# A minibinder against a bacterial FecR domain protein

The binder covered two adjoining surfaces of a bacterial FecR domain-containing protein. One was a helical face, with exposed leucine, tryptophan and tyrosine among polar residues. The other was a strand running into a loop, offering backbone groups for hydrogen bonding. All structures and binding outcomes here were computed, and none was measured.

Target sequence: MDKNGALTKTTKAAVLRDVLNGVIPQRMSVNGNLSINLQKGEQVVWAFPGSKYLEDKTRRQFVGSSQGVSVRVLKGVYYRVGAFKGHAVENTERVHVDTGMVIVTTKNIYFAGPQKSVRLPYSKIISFEPYSDGIGVMRDAATAKPQIFVTGDGWFTYNLVTNLSQI

Starting binder, 72 residues: ELTKLSPKEFVESELKSLKKYKDKVSKKLSDKVEKIIKVVEKELEKGEISSKVFFALRRAAMEVFVEFEESQ

Here is the predicted structure of the unmutated complex.
């Protein structure tokens, strides 16, 4: 036992170890005010304070853009892999909607901010896109627009969410 | 500052992470990682990576991260 009471500390490594083994990660200890109501049986896995929530206004309407092969990477999740031919021009039409907290749970991705609240069930997400500092998602809806969660650690966020969504 | 990673960039980022940690983990894991690096690089030369190899790459990158971080 650590003399300073650090017997149970949630770390990024401990969380990823659990998801690699198909185990629900140890609940993140939250002594603060997470302003969200959890669903029955839902547990908080990680919270990213100081996160940005963005919406990409033009991402869904590609015309004559890229070629590639979609690869089923995870159950119900596809990732485009193929010849690296032509790149989509980086679109500067991203809208920073709010700044707040991104909360990853056993069932959902939440964003909670002073101006916007978002709850995204994993069951409603059809694709994940890795970003340098976050993760992009596309919902299973005809009018869905890309939603981007900037957490500051894109690698961890992407790997956590994509694995957690499959447990 | 925020950049969407292309499929190639994502694979190369995972590969870079594996190479960074391959000599800082146990021999058993290091040997596994060396084999995965070789297969990934061979498939990248062909311009396409199979889903099996892609999944193995991602898993290995997480495994080396976990082992290294928990050894600190």

The binder's N-terminal loop lay along the target's Glu129 to Ser132, while its first and third helices met the face around the target's Leu16 and Trp155. A script chose the mutations, all in the binder. Each candidate was built from and compared with the incumbent, the best design up to then.

## The helical face and the neighbouring strand

The first candidate carried p.Leu5Lys and p.Phe65Asp. The binder's Leu5 had rested on the target's Pro130, sharing a backbone hydrogen bond, and Phe65 in the third helix had nestled among the target's Lys12, Ala13, Leu16 and Trp155. Predicted binding was far weaker, and the binder could not be placed reliably. Putting charges into two largely nonpolar contacts was a plausible cause.

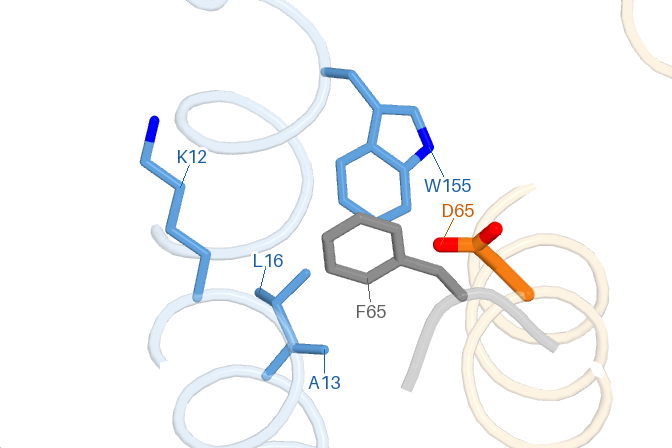
The p.Phe65Asp site, with the old side chain gray, the new one orange, and the target's Lys12, Ala13, Leu16 and Trp155 blue. Each close-up shows one of several predicted models, with close polar atoms joined by dashes; only those that persist from model to model count as bonds in the text.

Next came p.Phe10Ala and p.Glu70Asp. In the first helix, Phe10 had spanned the target's Pro130 and Tyr158; in the third, Glu70 had touched the target's Ala13 and formed a salt bridge with its Arg17. The pair was predicted to impair binding greatly. Alanine only grazed Pro130, and aspartate kept the salt bridge without the packing. Both shorter side chains probably buried too little surface.

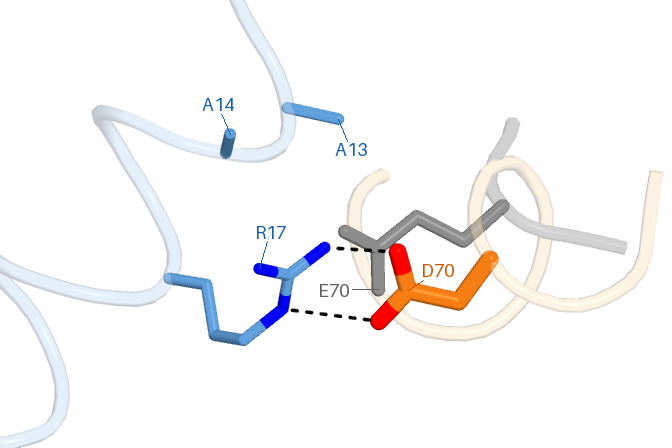
Mutation p.Glu70Asp beside the target's Ala13, Ala14 and Arg17.

Mutations p.Glu14Tyr and p.Phe65Leu removed a first-helix hydrogen bond to the target's Trp155 and the ring lying between that residue and Leu16. This candidate was predicted to bind much worse. Tyrosine touched Trp155 and hydrogen-bonded to the target's Asn159, but leucine reached only Trp155, and the binder's Arg58 and Met62 also lost contacts. Hydrophobicity without phenylalanine's breadth may have been insufficient.

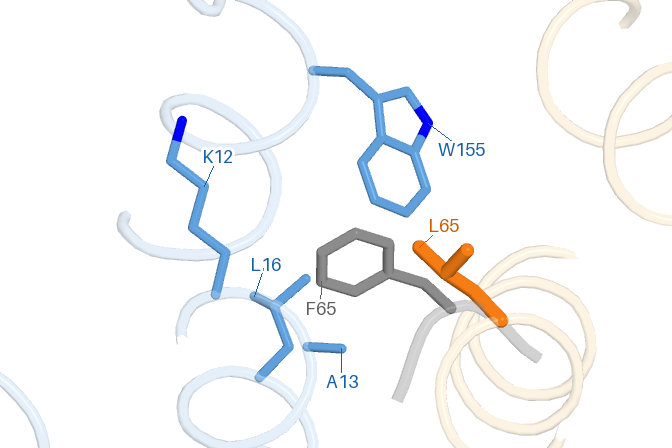
Mutation p.Phe65Leu with the target's Lys12, Ala13, Leu16 and Trp155.

Another candidate combined p.Leu5Trp, at the loop residue paired with the target's Pro130, with p.Pro7Tyr, at a first-helix position with no lasting contact. Its predicted binding was much weaker. Tryptophan lay against the target's Ser132 instead of Pro130, and tyrosine hydrogen-bonded to the target's Phe128 backbone. The backbone bond to Pro130 and the binder's Lys4 packing against Glu129 were lost, suggesting that the large rings had displaced the loop.

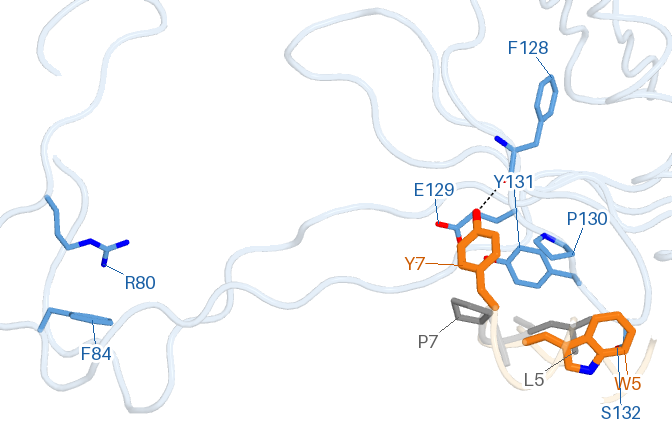
Mutations p.Leu5Trp and p.Pro7Tyr along the target's Phe128 to Ser132.

In the first helix, p.Lys8Thr changed a residue clear of the target, and p.Glu14Leu replaced the hydrogen-bond partner of the target's Trp155. Together they were predicted to impair binding severely. Threonine stayed clear, leucine merely brushed Trp155, and the binder's Arg58 lost its bond to the target's Asn159. Leucine cannot accept a hydrogen bond from an indole, which may have outweighed the contacts gained by the third helix.

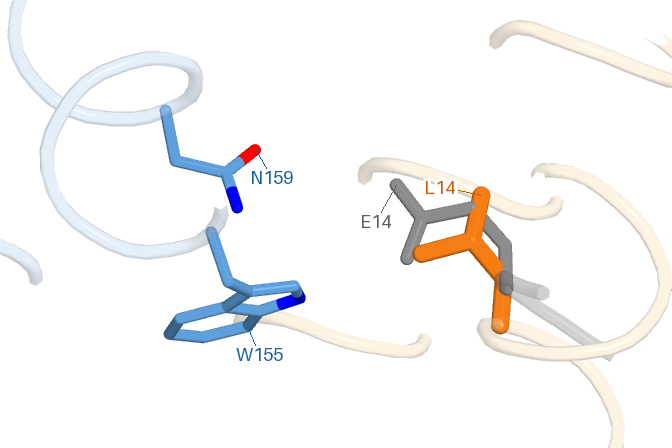
Mutation p.Glu14Leu near the target's Trp155 and Asn159.

Mutation p.Lys4Asn altered a loop residue that had lain across the target's Glu129 and Tyr131, forming a salt bridge with the former. It came with p.Phe65Met, at the ring beside the target's Trp155. The design was predicted to bind far worse and had no dependable placement. The lost charge pair, the exchange of a rigid ring for a flexible chain, or both could have been responsible.

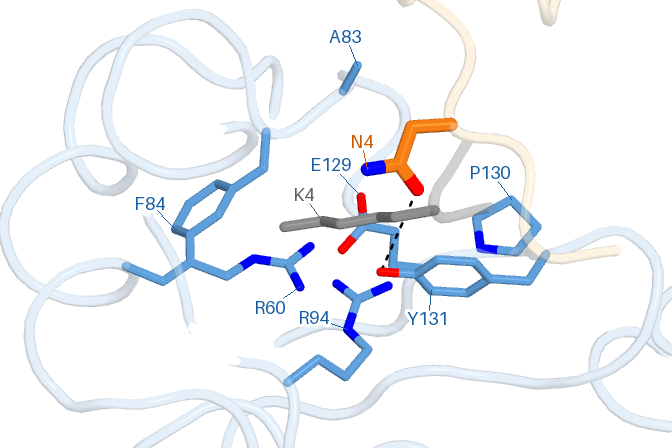
Mutation p.Lys4Asn with the target's Glu129, Pro130 and Tyr131.

## Both ends of the interface

The following candidate introduced p.Leu2Asn and p.Val66Ile. The binder's Leu2 had leaned on the target's Tyr131 and Val150, and Val66 on the target's Ala13, Leu16 and Arg17. Predicted binding was stronger, and this became the incumbent. Asparagine hydrogen-bonded to the target's Arg94 and Asp133 through both backbone and side chain, while isoleucine kept Leu16 and Arg17. Some third-helix contacts lapsed, including the bond from the binder's Arg59 to the target's Leu20 backbone. The polar network or the larger hydrophobic side chain could have supplied the gain.

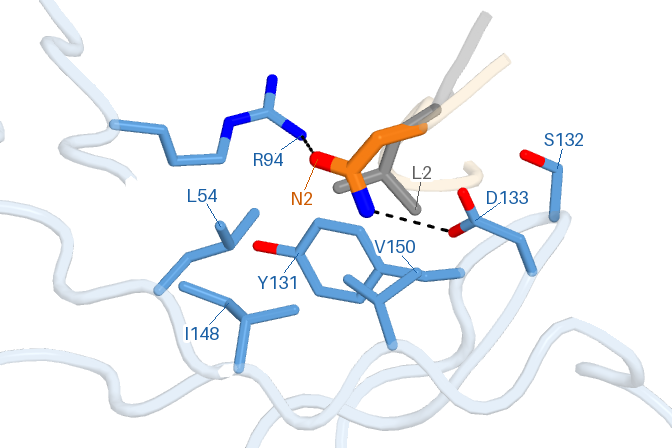
Mutation p.Leu2Asn among the target's Arg94, Tyr131, Asp133 and Val150.

Both p.Ala61Leu and p.Glu70Tyr lay in the third helix, where Ala61 had just skimmed the target's Trp155 and Glu70 had paired with its Arg17. They were predicted to impair binding sharply, and no trustworthy arrangement of the complex emerged. Tyrosine could not form the salt bridge, and leucine may have crowded the tryptophan.

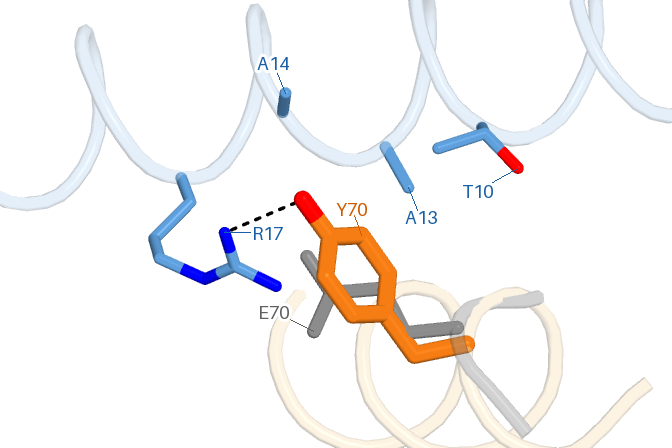
Mutation p.Glu70Tyr facing the target's Ala13, Ala14 and Arg17.

Then p.Glu1Asn, at a residue whose backbone bonded to the target's Ser132, accompanied p.Ala61Trp, at the small side chain beside the target's Trp155. The candidate was predicted to bind much worse. Asparagine kept the backbone bond and the new tryptophan met Trp155, but the binder's Phe65 lost the target's Lys12. Added bulk may have nudged the helix, though these contacts hardly explained so large a drop.

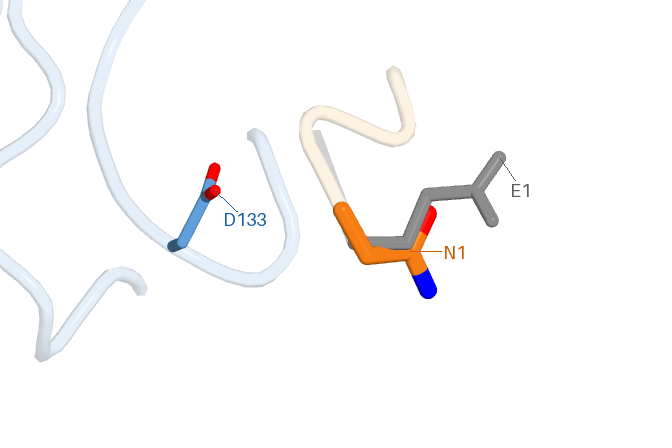
Mutation p.Glu1Asn near the target's Asp133.

## Around the target's Trp155 and Tyr158

Mutation p.Arg58Leu replaced a third-helix residue that had lain along the target's Tyr158 and hydrogen-bonded to Asn159 and Thr162. With it, p.Phe65Lys replaced the ring between the target's Leu16 and Trp155. Predicted binding was weaker. Leucine held no persistent contact and lysine kept only Trp155. New contacts elsewhere, including with the target's Val73 and Tyr79, suggested a shifted binder that did not recover what was lost.

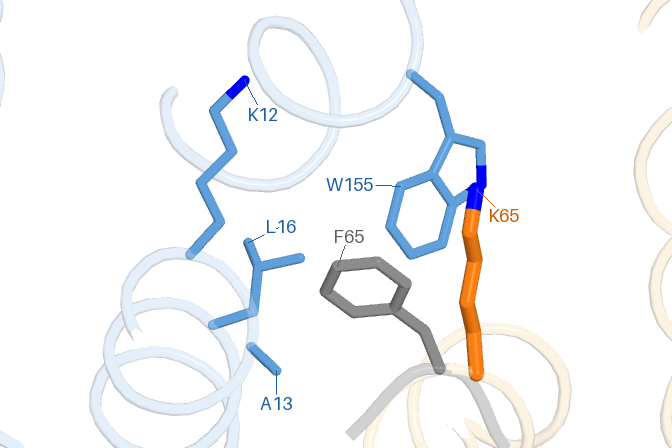
Mutation p.Phe65Lys against the target's Lys12, Ala13, Leu16 and Trp155.

The next pair was p.Pro7Leu, at a position free of the target, and p.Met62Lys, at a third-helix residue lodged among the target's Leu20, Trp155 and Asn159. It was predicted to bind far worse. Leucine reached the target's Tyr79, Val81 and Phe84, and lysine kept methionine's neighbours. Lost contacts therefore did not explain the result; burying a charge or removing proline's backbone restraint might have.

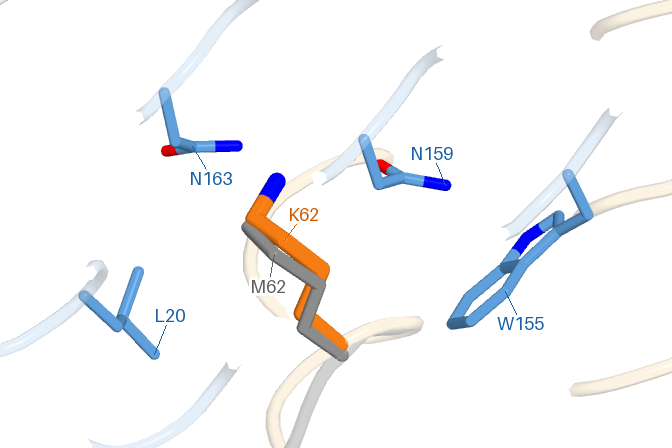
Mutation p.Met62Lys amid the target's Leu20, Trp155, Asn159 and Asn163.

## The N-terminal loop and the flanking helix contacts

Mutation p.Thr3Leu changed a loop residue held to the target's Ser132 by backbone hydrogen bonds, while p.Ile66Val restored the original residue against the target's Leu16 and Arg17. The combination was predicted to impair binding. Leucine kept only the backbone-to-backbone bond, and the binder's Asn2 lost its side-chain bond to the target's Arg94. Valine regained the target's Ala13, and other starting contacts returned. A looser loop or the smaller side chain could have been the cost.

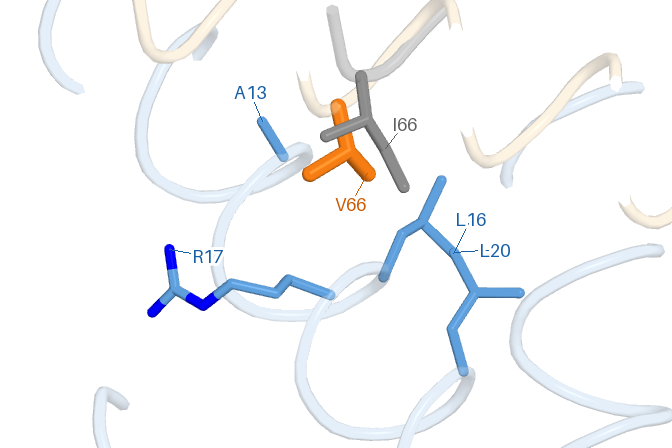
Mutation p.Ile66Val beside the target's Ala13, Leu16, Arg17 and Leu20.

With p.Phe10Leu, the ring spanning the target's Pro130 and Tyr158 was exchanged, and p.Ile49Glu changed a loop residue outside the interface. Predicted binding was about the same, and the incumbent stayed. Leucine kept Pro130 without Tyr158, and glutamate made no regular contact. Given the earlier alanine candidate, covering Pro130 may have mattered more than aromaticity.

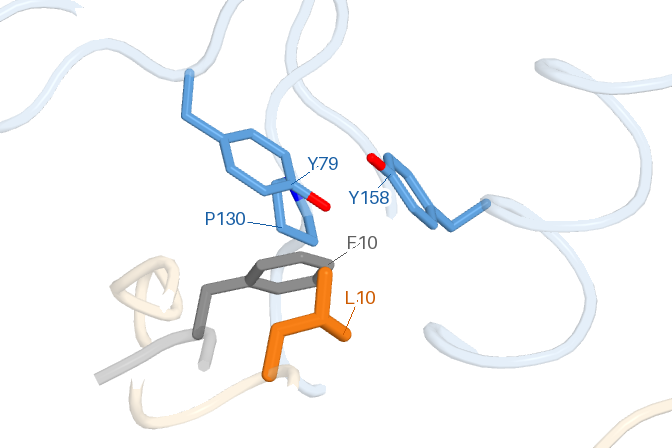
Mutation p.Phe10Leu with the target's Tyr79, Pro130 and Tyr158.

Mutation p.Asn2Leu undid the network with the target's Arg94 and Asp133, alongside p.Glu48Ser at a loop position away from the target. The candidate was predicted to bind about as well and was not carried forward. Leucine returned to the target's Tyr131 and Val150, and serine stayed out of contact. Position 2 apparently suited either chemistry. That hinted that Ile66 lay behind the earlier gain, although no candidate isolated it.

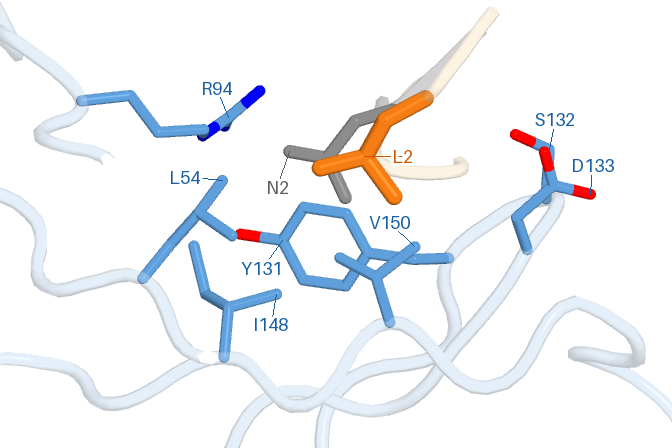
Mutation p.Asn2Leu among the target's Arg94, Tyr131, Asp133 and Val150.

## The helix carrying the target's Asn159

In the third helix, p.Phe54Leu changed a residue without a settled contact, and p.Arg58Tyr replaced the partner of the target's Tyr158, Asn159 and Thr162. Predicted binding fell to a much weaker level. Leucine lightly touched the target's Val73, and tyrosine only skirted its Tyr79, Tyr158 and Asn159. The binder's Asn2 also lost its side-chain bond to the target's Arg94. A stiff ring probably could not reproduce arginine's reach and hydrogen bonding.

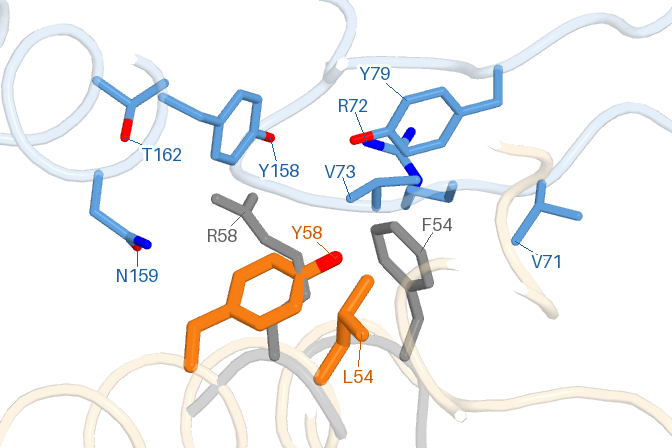
Mutations p.Arg58Tyr and p.Phe54Leu near the target's Val73, Tyr79, Tyr158, Asn159 and Thr162.

Mutation p.Glu14Asp shortened the acid bonded to the target's Trp155, and p.Ile49Val trimmed a loop residue off the interface. Predicted binding was essentially unchanged, so neither was kept. Aspartate preserved the hydrogen bond, which tyrosine and leucine had not, suggesting that a carboxylate mattered more than its length. Valine reached the target's Phe84, while the binder's Arg58 lost its bond to Thr162.

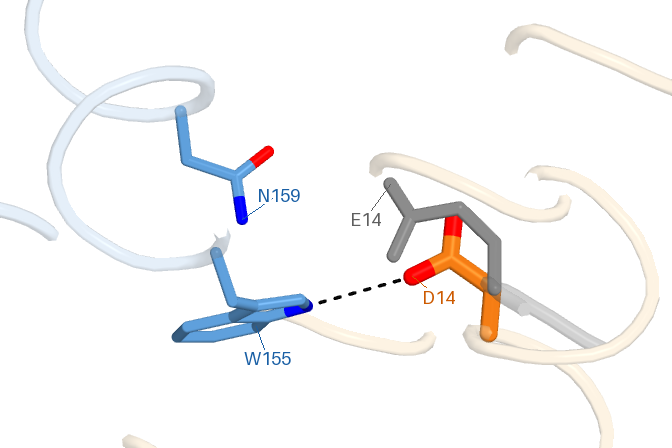
Mutation p.Glu14Asp next to the target's Trp155 and Asn159.

Mutations p.Ser17Thr, in the first helix, and p.Phe54Tyr, in the third, changed residues with no sustained target contact. They were predicted to improve binding and were carried into a new incumbent. Threonine grazed the target's Trp155, and tyrosine its Tyr158. The binder's Arg59 regained the target's Leu20 backbone, and Met62 regained Asn163. These small additions at the rim may have settled the third helix, but their contributions could not be separated.

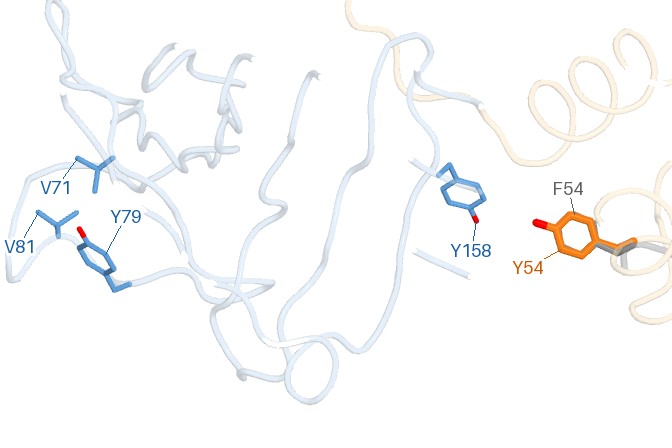
Mutation p.Phe54Tyr with the target's Val71, Tyr79, Val81 and Tyr158.

On that design, p.Thr3Ile altered the residue paired with the target's Ser132, and p.Arg58Asn shortened the side chain reaching the target's Tyr158, Asn159 and Thr162. The candidate was predicted to bind worse and was set aside. Isoleucine kept its backbone bonds, but the binder's Glu1 and Asn2 lost contacts, and the new asparagine held only Asn159. A loosened loop and a shorter reach were both plausible causes.

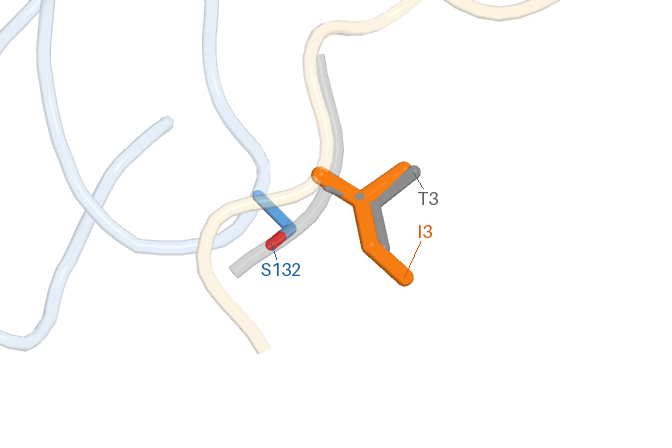
Mutation p.Thr3Ile beside the target's Ser132, with the old binder laid onto the new pose.

## The interface as a whole

The best design carried p.Leu2Asn, p.Ser17Thr, p.Phe54Tyr and p.Val66Ile. It was predicted to bind far better than the starting binder, with a confidently modelled interface.

Final sequence: ENTKLSPKEFVESELKTLKKYKDKVSKKLSDKVEKIIKVVEKELEKGEISSKVYFALRRAAMEVFIEFEESQ

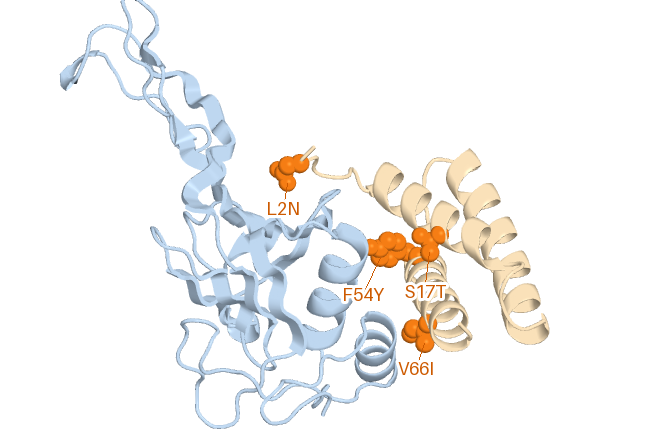
The final complex, with the target pale blue, the binder pale orange, and side chains differing from the start as orange spheres.

Because mutations came in pairs, preferences at single positions remained inferences. On the helical face, the predictions favored binder Phe65, Met62 and Ile66 as a nonpolar cover for the target's Leu16, Leu20 and Trp155. Around that cover they favored an acid at binder position 14 for Trp155, a long hydrogen-bond donor in Arg58 for Asn159 and Thr162, and Glu70 opposite the target's Arg17. Binder Thr17 and Tyr54 were favored together at the rim.

Along the strand, the predictions favored binder Thr3 and Leu5 pairing with the target's Ser132 and Pro130, Lys4 opposite Glu129, and phenylalanine or leucine at binder position 10 over Pro130. Binder position 2 accepted asparagine or leucine.

They disfavored candidates that put charge at binder positions 5, 62 or 65, removed the ring at 65, enlarged Ala61, or replaced Pro7 or Arg58. New contacts seldom made up for disturbing these features.